An antibody Fv against a HicB-like antitoxin domain

The binder covers a surface of strands, loops and helix on a HicB-like antitoxin domain-containing protein from Pseudomonadota. The strands present aromatic rings among small side chains, while the neighbouring helix mixes alanines and leucines with acidic residues.

Target sequence: MRFVLALHTDDGVAYGVTVPDLPGCFSAGETLDQAIENAYEAIDAHVELLMDEGESLPELRPLAIHQANPDLSGAVWVVIEVAVERYLSHRK

Starting Fv: VH: QITLKESGPTLVKPTQTLTLTCTFSGFSLSTGVILVSWIRQPPGKALEWLASIIVIMYRLNNPSLKSRLTVTKDTSKNQVVLTMTNMDPVDTATYYCARQQQSTRDRPMEFIWGQGTLVTVSS VL: DIQMTQSPSSLSTSVGDRVTITCRASQDISELLAWYQQKPGKAPKLLIYAASRLESGVASRFSGSGSGTDFTFTISSLQPEDVATYFCQQSYDLEWTFGQGTKLEIK

This is the structural model for those sequences.
């Protein structure tokens, strides 16, 4: 699945991460690359939690929708692909 | 064991600024990916979320309290600091800090609370 | 913000009775709801997370159910040490909101 990341920084070095399509999911890193790496784990764990309770996969909105949200003003925007193949093993 | 402790004044006069400190033990703010939240509970009332910081760069404040709230960190002291301006007797409450770890497969949801500190606002 | 409406606000019952507390969210929060126990002068203690998952070290008489907007917390057989106030919390977003609490007492 493709997830939009909203990354914020005060110093251009360390980044905090929110995931607009998973509003309670967060991550951070001491570098941009670390923040993105940590976001993979956070999203994977969050989606597994939702799927274990029998929920459908989350609805993912286009990047342009999130960029128009004033609450996310000043974000650096990144789109990542998170592998979901372990959830597919429960499809029968 | 990770513990959190709130410290600051117990008595504040109306219009004064409240400053509370949350001190972490058993965990370093310089290396962990956590969210730290400030929550208050007026006597006999519900818990109210005040503000949060993703410990590095992202801050959220309760919009009903507008710009009265500031949350900052001091990693050299292993502390997160709440500042709340223009205190009023209705702000009398027990103030808590709490920690949420980023979700992992082993610990999908982990919340750790401080013991709380009572702040009384009166003349 | 996401409003959490909890009922009842207080409950008085006997040791051994089944206790049921409900929480309703103002929007779909999936199963991202926690239940807490709070005793006087103490911080909240997490009992149930993700609506139905028992926190480590929590007695099996505590349970939770629900998804979407309607959630139920149950004590299967009330014990004297369960006298406390109980709260729900949504964790669907980072702007936490809480139910107003249910004060549980023994007759």
């Amino acid at each position: 699945m493709r997830f939009v990341l909203a990354l914020h920084t005060d110093d251009g070095v360390a980044y905090g991460v929110t995931v607009p399509d998973l509003p309670g999911c967060f991550s951070a890193g001491e570098t941009l690359d670390q923040a993105i790496e940590n976001a993979y784990e956070a999203i994977d764990a969050h989606v597994e939690l939702l799927m274990d309770e029998g929920e459908s996969l989350p609805e993912l909105r286009p990047l342009a929708i999130h960029q128009a949200n004033p609450d996310l003003s000043g974000a650096v925007w990144v789109v990542i692909e998170v592998a979901v193949e372990r959830y597919l093993s429960h499809r029968k | 064991q990770i513990t959190l402790k709130e410290s600051g004044p117990t008595l504040v006069k109306p219009t004064q600024t409240l400053t509370l400190t949350c001190t972490f033990s058993g965990f370093s703010l310089s290396t962990g990916v956590i969210l730290v939240s400030w929550i208050r509970q007026p006597p006999g009332k519900a818990l109210e979320w005040l503000a949060s910081i993703i410990v590095i760069m992202y801050r959220l404040n309760n919009p009903s309290l507008k710009s009265r709230l500031t949350v900052t960190k001091d990693t050299s002291k292993n502390q997160v600091v709440l500042t709340m301006t223009n205190m009023d007797p209705v702000d009398t409450a027990t103030y808590y800090c709490a920690r949420q770890q980023q979700s992992t497969r082993d610990r999908p949801m982990e919340f750790i609370w401080g013991q709380g500190t009572l702040v009384t606002v009166s003349s | 913000d996401i409003q959490m409406t909890q009922s009842p606000s207080s409950l008085s019952t006997s040791v051994g009775d089944r206790v049921t507390i409900t929480c309703r969210a103002s929007q779909d929060i999936s199963e991202l709801l926690a239940w807490y126990q709070q005793k006087p002068g103490k911080a909240p203690k997490l009992l149930i997370y993700a609506a139905s998952r028992l926190e480590s070290g929590v007695a099996s008489r505590f349970s939770g159910s629900g998804s979407g907007t309607d959630f139920t917390f149950t004590i299967s057989s009330l014990q004297p040490e369960d006298v406390a106030t109980y709260f729900c919390q949504q964790s669907y977003d980072l702007e936490w909101t809480f139910g107003q609490g249910t004060k549980l007492e023994i007759k």

Every structure and every effect on binding described here is computed rather than measured. Residues are numbered sequentially along each chain, not by an antibody scheme. Each trial is compared with its parent, the best design up to that point.

Trial 1. Heavy-chain Met57Gly removes a CDR-H2 side chain that lies against target Thr9, Asp10, Ala14 and Tyr15. The variant is predicted to bind far better and becomes the parent. Glycine only grazes target His8, Thr9 and Asp10, so added contact does not explain the gain. Methionine may crowd this target loop, or glycine may allow a more comfortable backbone turn.

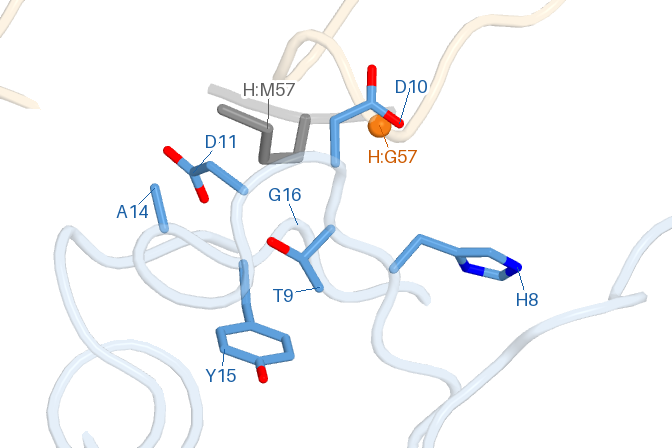
Heavy-chain Met57Gly, with the old side chain in gray, the new residue in orange, and target residues including Thr9, Asp10 and Tyr15 in blue. In every panel, a dashed line is a polar contact in that particular model; a bond that most other predictions lack is treated as absent in the text.

Trial 2. Heavy-chain Ser103Ile is paired with light-chain Arg53Val. The serine brushes target Glu41, Ala42 and Ala45; the arginine rests on target Leu49 and forms a salt bridge with Asp52. Predicted binding is worse, and the parent stays. Isoleucine meets target Ala45, but valine holds no lasting contact, and heavy-chain Pro108 leaves target Leu49. Poorer cover of that leucine may contribute, though either mutation could be responsible.

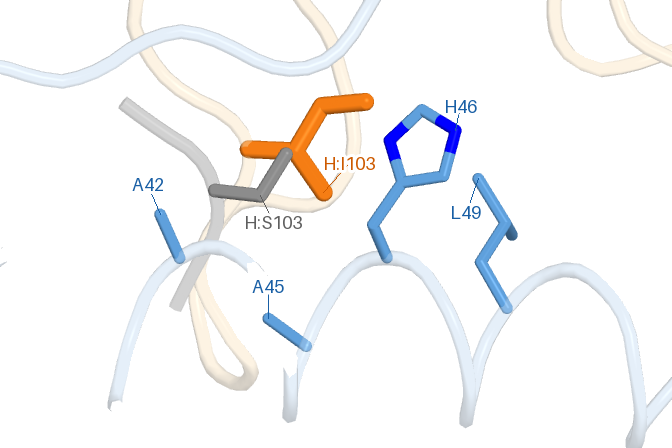
Heavy-chain Ser103Ile beside target Ala42, Ala45, His46 and Leu49.

Trial 3. The heavy-chain mutations Leu35Tyr and Val55Ile enlarge two residues facing the strands, the leucine against target Phe26 and the valine against Tyr15 and Gly16. This pair is predicted to bind far worse and is dropped. Tyrosine still meets target Phe26, whereas isoleucine loses the valine's contacts. There may be little room for extra bulk here.

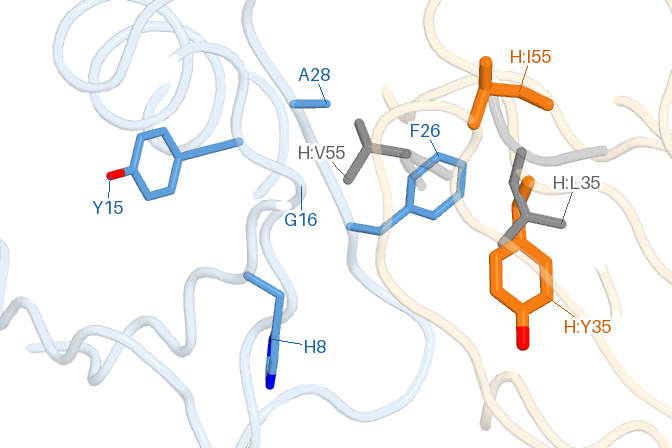
Heavy-chain Val55Ile and Leu35Tyr with target Tyr15, Gly16 and Phe26.

Trial 4. Heavy-chain Tyr58Trp replaces a ring lying on target His8 and Thr18. Light-chain Tyr92Ser changes a residue that covers target Pro23 and shares a backbone hydrogen bond with Gly24. The prediction is far worse binding, so neither is kept. Tryptophan retains target His8 and hydrogen-bonds to the Asp71 backbone but gives up Thr18. Serine scarcely reaches target Pro23, and the Gly24 bond disappears. Losing the fit of either tyrosine could account for the decline.

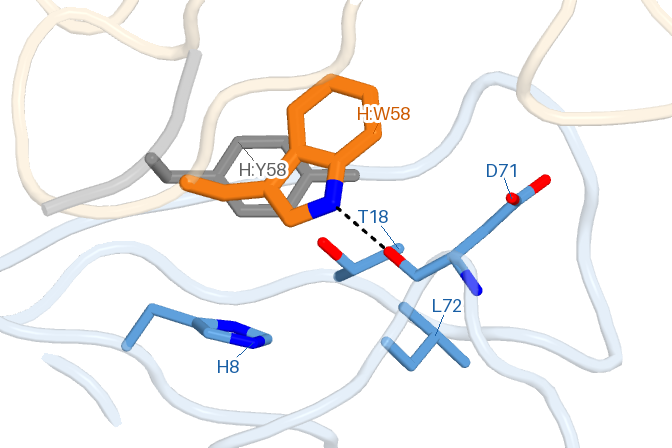
Heavy-chain Tyr58Trp among target His8, Thr18, Asp71 and Leu72.

Trial 5. The heavy chain receives Tyr58Pro, Gln101Tyr and Ser103Gly. The original tyrosine contacts target His8 and Thr18, while the glutamine skims Phe26 and the serine skims the helix. Predicted to bind far worse, the variant is set aside. Proline keeps only target Thr18, and the other new residues make marginal contact. Heavy-chain Gln102 also loses its hydrogen bonds to target Ser27 and Asn38, suggesting that CDR-H3 is disturbed along with CDR-H2.

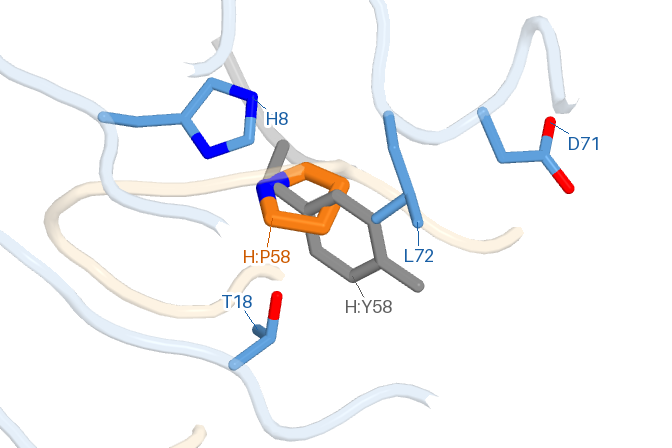
Heavy-chain Tyr58Pro near target His8 and Thr18, with the old binder laid onto the new pose.

Trial 6. Heavy-chain Gly57Asp and Tyr58Arg accompany light-chain Leu94Tyr. In the parent, the glycine borders target His8 to Asp10, the tyrosine covers His8 and Thr18, and the leucine touches Gly24. The combination is predicted to bind far worse and goes no further. Aspartate makes little contact, arginine lies on target His8 and Leu72, and the new tyrosine reaches Thr18 and Gly24 and hydrogen-bonds to the Cys25 backbone. Heavy-chain Gln102 changes hydrogen-bond partners, so these contacts may come at the price of a shifted interface.

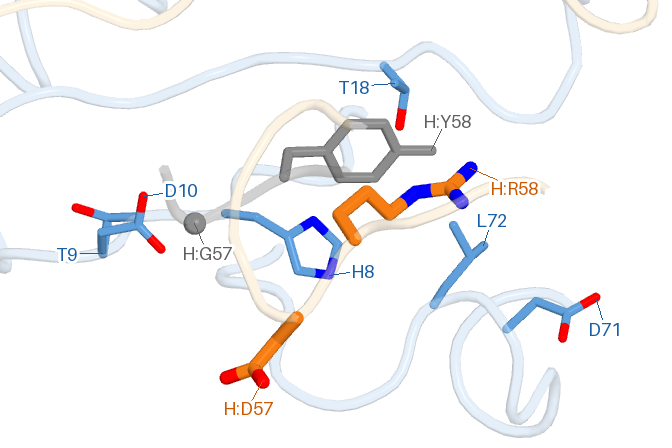
Heavy-chain Tyr58Arg and Gly57Asp with target His8, Asp10, Thr18 and Leu72.

Trial 7. Heavy-chain Val33Asn alters a contact with target Ser27 and Ala28. Light-chain Glu31Ile replaces a glutamate that touches target Leu50 and sits close to Glu55. This variant is predicted to bind better, and both mutations carry forward. Asparagine makes only glancing contacts, while isoleucine spreads over target Leu49, Leu50, Glu53 and Glu55. Exchanging charge repulsion for hydrophobic packing is a plausible cause, although the mutations are not tested separately.

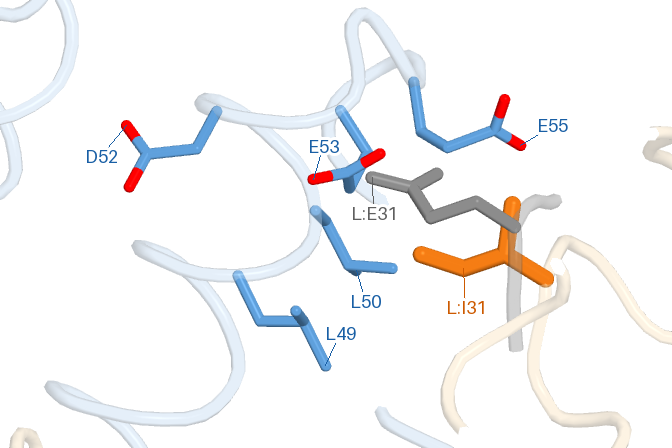
Light-chain Glu31Ile beside target Leu49, Leu50, Glu53 and Glu55.

Trial 8. Heavy-chain Val55Ile and Tyr58Gly join light-chain Leu94Asn. The valine now has no stable partner, the tyrosine contacts target His8 and Thr18 and hydrogen-bonds to the Asp71 backbone, and the leucine touches Gly24. Binding is predicted to be far worse, and the parent stands. Isoleucine also finds no partner, while glycine and asparagine barely reach the target. The likely cost is the packing lost with the tyrosine, the leucine or both.

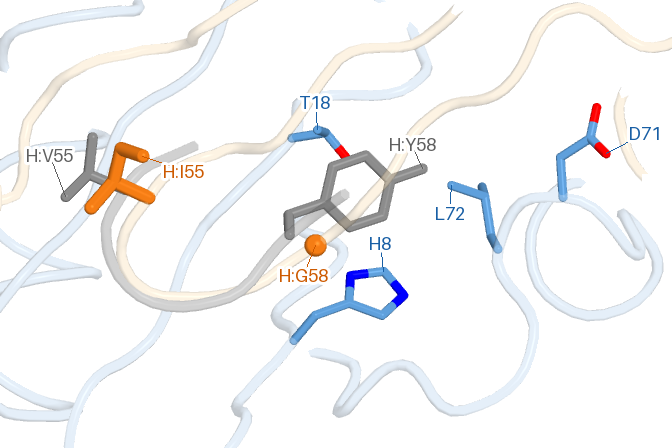
Heavy-chain Tyr58Gly and Val55Ile with target His8, Thr18 and Asp71.

Trial 9. Heavy-chain Arg59Pro replaces the salt-bridge partner of target Asp10, and light-chain Leu94Gly replaces the side chain against target Gly24. Together they are predicted to bind far worse and are not retained. Neither new residue keeps a consistent contact. Proline restricts a backbone and glycine loosens it, so altered loop shapes may add to the loss.

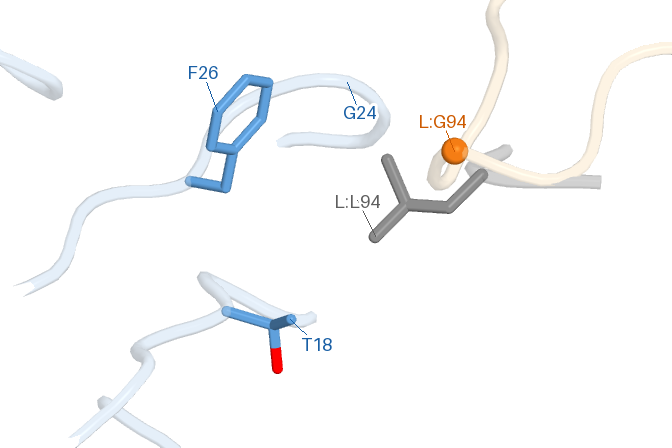
Light-chain Leu94Gly near target Thr18, Gly24 and Phe26.

Trial 10. Heavy-chain Gln102Tyr comes with light-chain Ile31Trp and Leu94Glu. The glutamine lies against target Phe26, Ser27 and Ala42, hydrogen-bonding to Ser27 and the Asn38 backbone. The isoleucine covers the target patch around Leu49 and Leu50, and the leucine meets Gly24. The variant is predicted to bind far worse and is discarded. Its placement on the target is too uncertain for contacts to be assigned, so they offer no explanation.

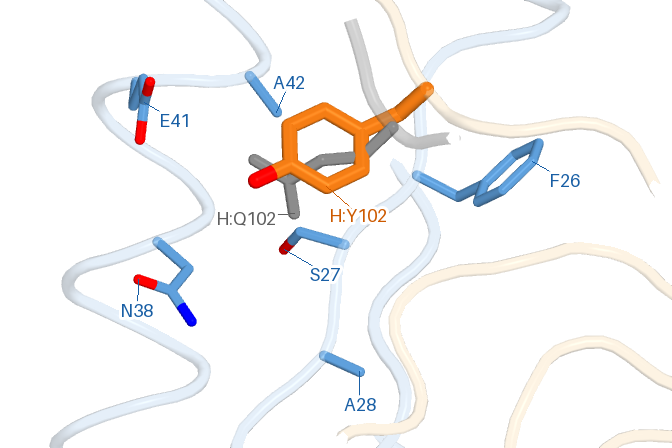
Heavy-chain Gln102Tyr with target Phe26, Ser27, Asn38 and Ala42.

Trial 11. Light-chain Ser52Tyr changes a CDR-L2 residue that hydrogen-bonds to target Glu53. Predicted binding is about the same, and the serine stays. Tyrosine merely brushes that glutamate, while elsewhere heavy-chain Lys73 gains a salt bridge with target Asp10. The serine's bond seems either to contribute little or to be readily offset.

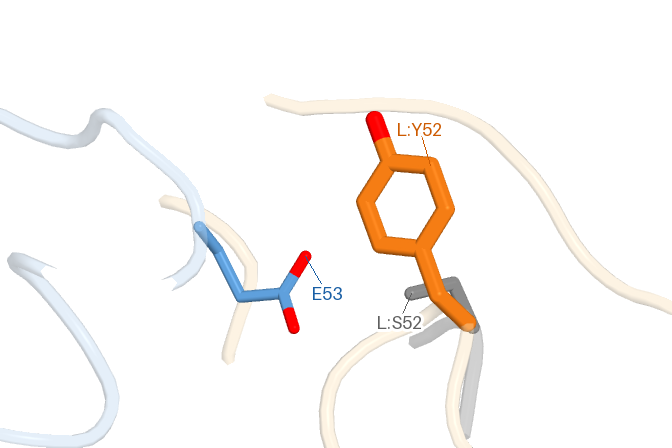
Light-chain Ser52Tyr beside target Glu53.

Trial 12. Heavy-chain Gln100Arg and Gln102Trp replace two glutamines on target Phe26, the second also engaging Ser27, Asn38 and Ala42. The variant is predicted to bind about as well as the parent, which is kept. Arginine stays on target Phe26, and tryptophan spans Phe26 to Ala28, Asn38 and Ala42, with a hydrogen bond to Glu41. A large ring evidently fits, but lost CDR-H3 packing on target Ala45 and Leu49 may cancel any benefit.

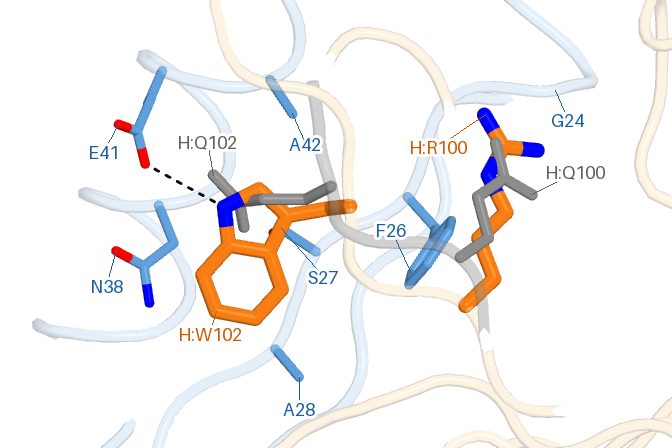
Heavy-chain Gln102Trp and Gln100Arg with target Phe26, Ser27, Asn38 and Glu41.

Trial 13. The heavy-chain mutations are Ile56Pro, Gln102Ser and Ser103Met. The isoleucine contacts target Ala14 and Ala28, the glutamine bridges strand and helix, and the serine now rests on target Ala45 and His46. Predicted to bind better, this variant becomes the parent. Proline only grazes target Asp10, the new serine touches Phe26 and hydrogen-bonds to its backbone, and methionine extends over Ala45, His46 and Leu49. Heavy-chain Asn33 gains a hydrogen bond to the backbone of target Ala28. These gains may jointly outweigh the losses, which include the salt bridge from heavy-chain Arg59 to target Asp10.

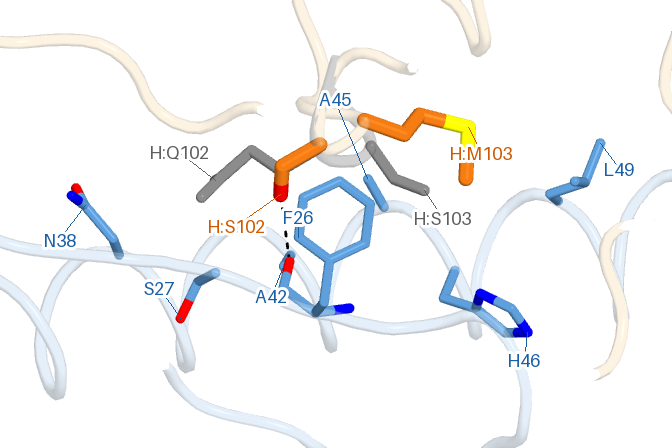
Heavy-chain Gln102Ser and Ser103Met with target Phe26, Ala45, His46 and Leu49.

Trial 14. Heavy-chain Ile54Leu reshapes a contact with target Phe26. Light-chain Arg53Met replaces a residue that lies on target Leu49 and forms salt bridges with Asp52 and Glu53. Little change in binding is predicted, and neither is adopted. Leucine adds target Gly16 and Ala28 to its contacts, while methionine only skims Glu53. Either the extra packing compensates for the salt bridges, or they contribute little.

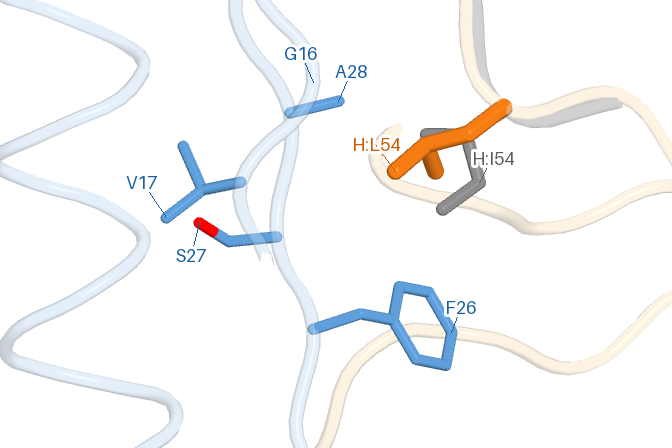
Heavy-chain Ile54Leu beside target Gly16, Phe26 and Ala28.

Trial 15. Heavy-chain Ile34Leu changes a CDR-H1 residue at the fringe of target Phe26. Predicted binding is essentially unchanged, and the parent remains. Leucine is just as peripheral, which probably explains why this conservative exchange matters so little.

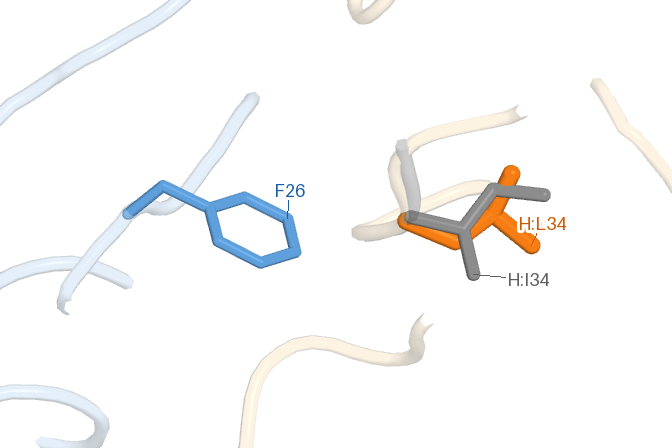
Heavy-chain Ile34Leu near target Phe26.

The best design is that of trial 13, carrying heavy-chain Val33Asn, Ile56Pro, Met57Gly, Gln102Ser and Ser103Met with light-chain Glu31Ile. It is predicted to bind far better than the starting Fv, and its interface is modelled with confidence.

Final Fv: VH: QITLKESGPTLVKPTQTLTLTCTFSGFSLSTGNILVSWIRQPPGKALEWLASIIVPGYRLNNPSLKSRLTVTKDTSKNQVVLTMTNMDPVDTATYYCARQQSMTRDRPMEFIWGQGTLVTVSS VL: DIQMTQSPSSLSTSVGDRVTITCRASQDISILLAWYQQKPGKAPKLLIYAASRLESGVASRFSGSGSGTDFTFTISSLQPEDVATYFCQQSYDLEWTFGQGTKLEIK

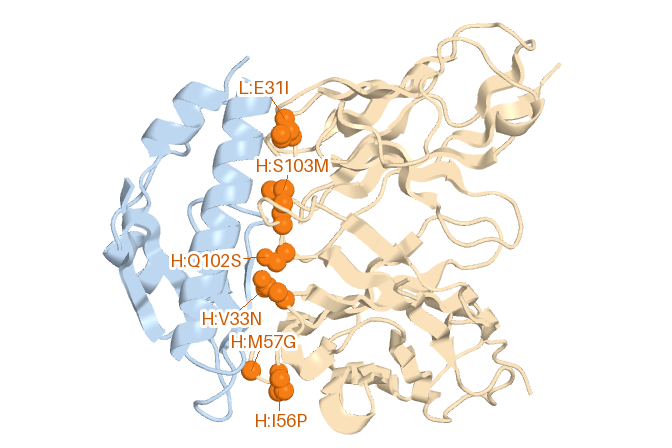
The final complex, with the target in pale blue, the binder in pale orange and the side chains that differ from the start as orange spheres.

On the target's strands, the predictions favor surrounding Phe26 with heavy-chain Leu35, Ile54 and Gln100 and light-chain Leu94. Small polar residues, heavy-chain Asn33 and Ser102, hydrogen-bond to the strand backbone, although tryptophan is also tolerated at the latter position. Heavy-chain Tyr58 covers target His8 and Thr18, and light-chain Tyr92 covers target Pro23. Glycine over methionine at heavy-chain position 57 is the only gain traced to a single mutation.

Along the helix, the predictions favor hydrophobic side chains, heavy-chain Met103 and light-chain Ile31, over target Ala45, Leu49 and Leu50. Polar contacts from light-chain Ser52 and Arg53 to the acidic edge appear more negotiable.

The changes to avoid are an acid at light-chain position 31, added bulk at heavy-chain positions 35 and 55 together, and replacement of heavy-chain Tyr58 or light-chain Tyr92 or Leu94. Every variant lacking one of those last three is predicted to bind far worse, though always in the company of other mutations.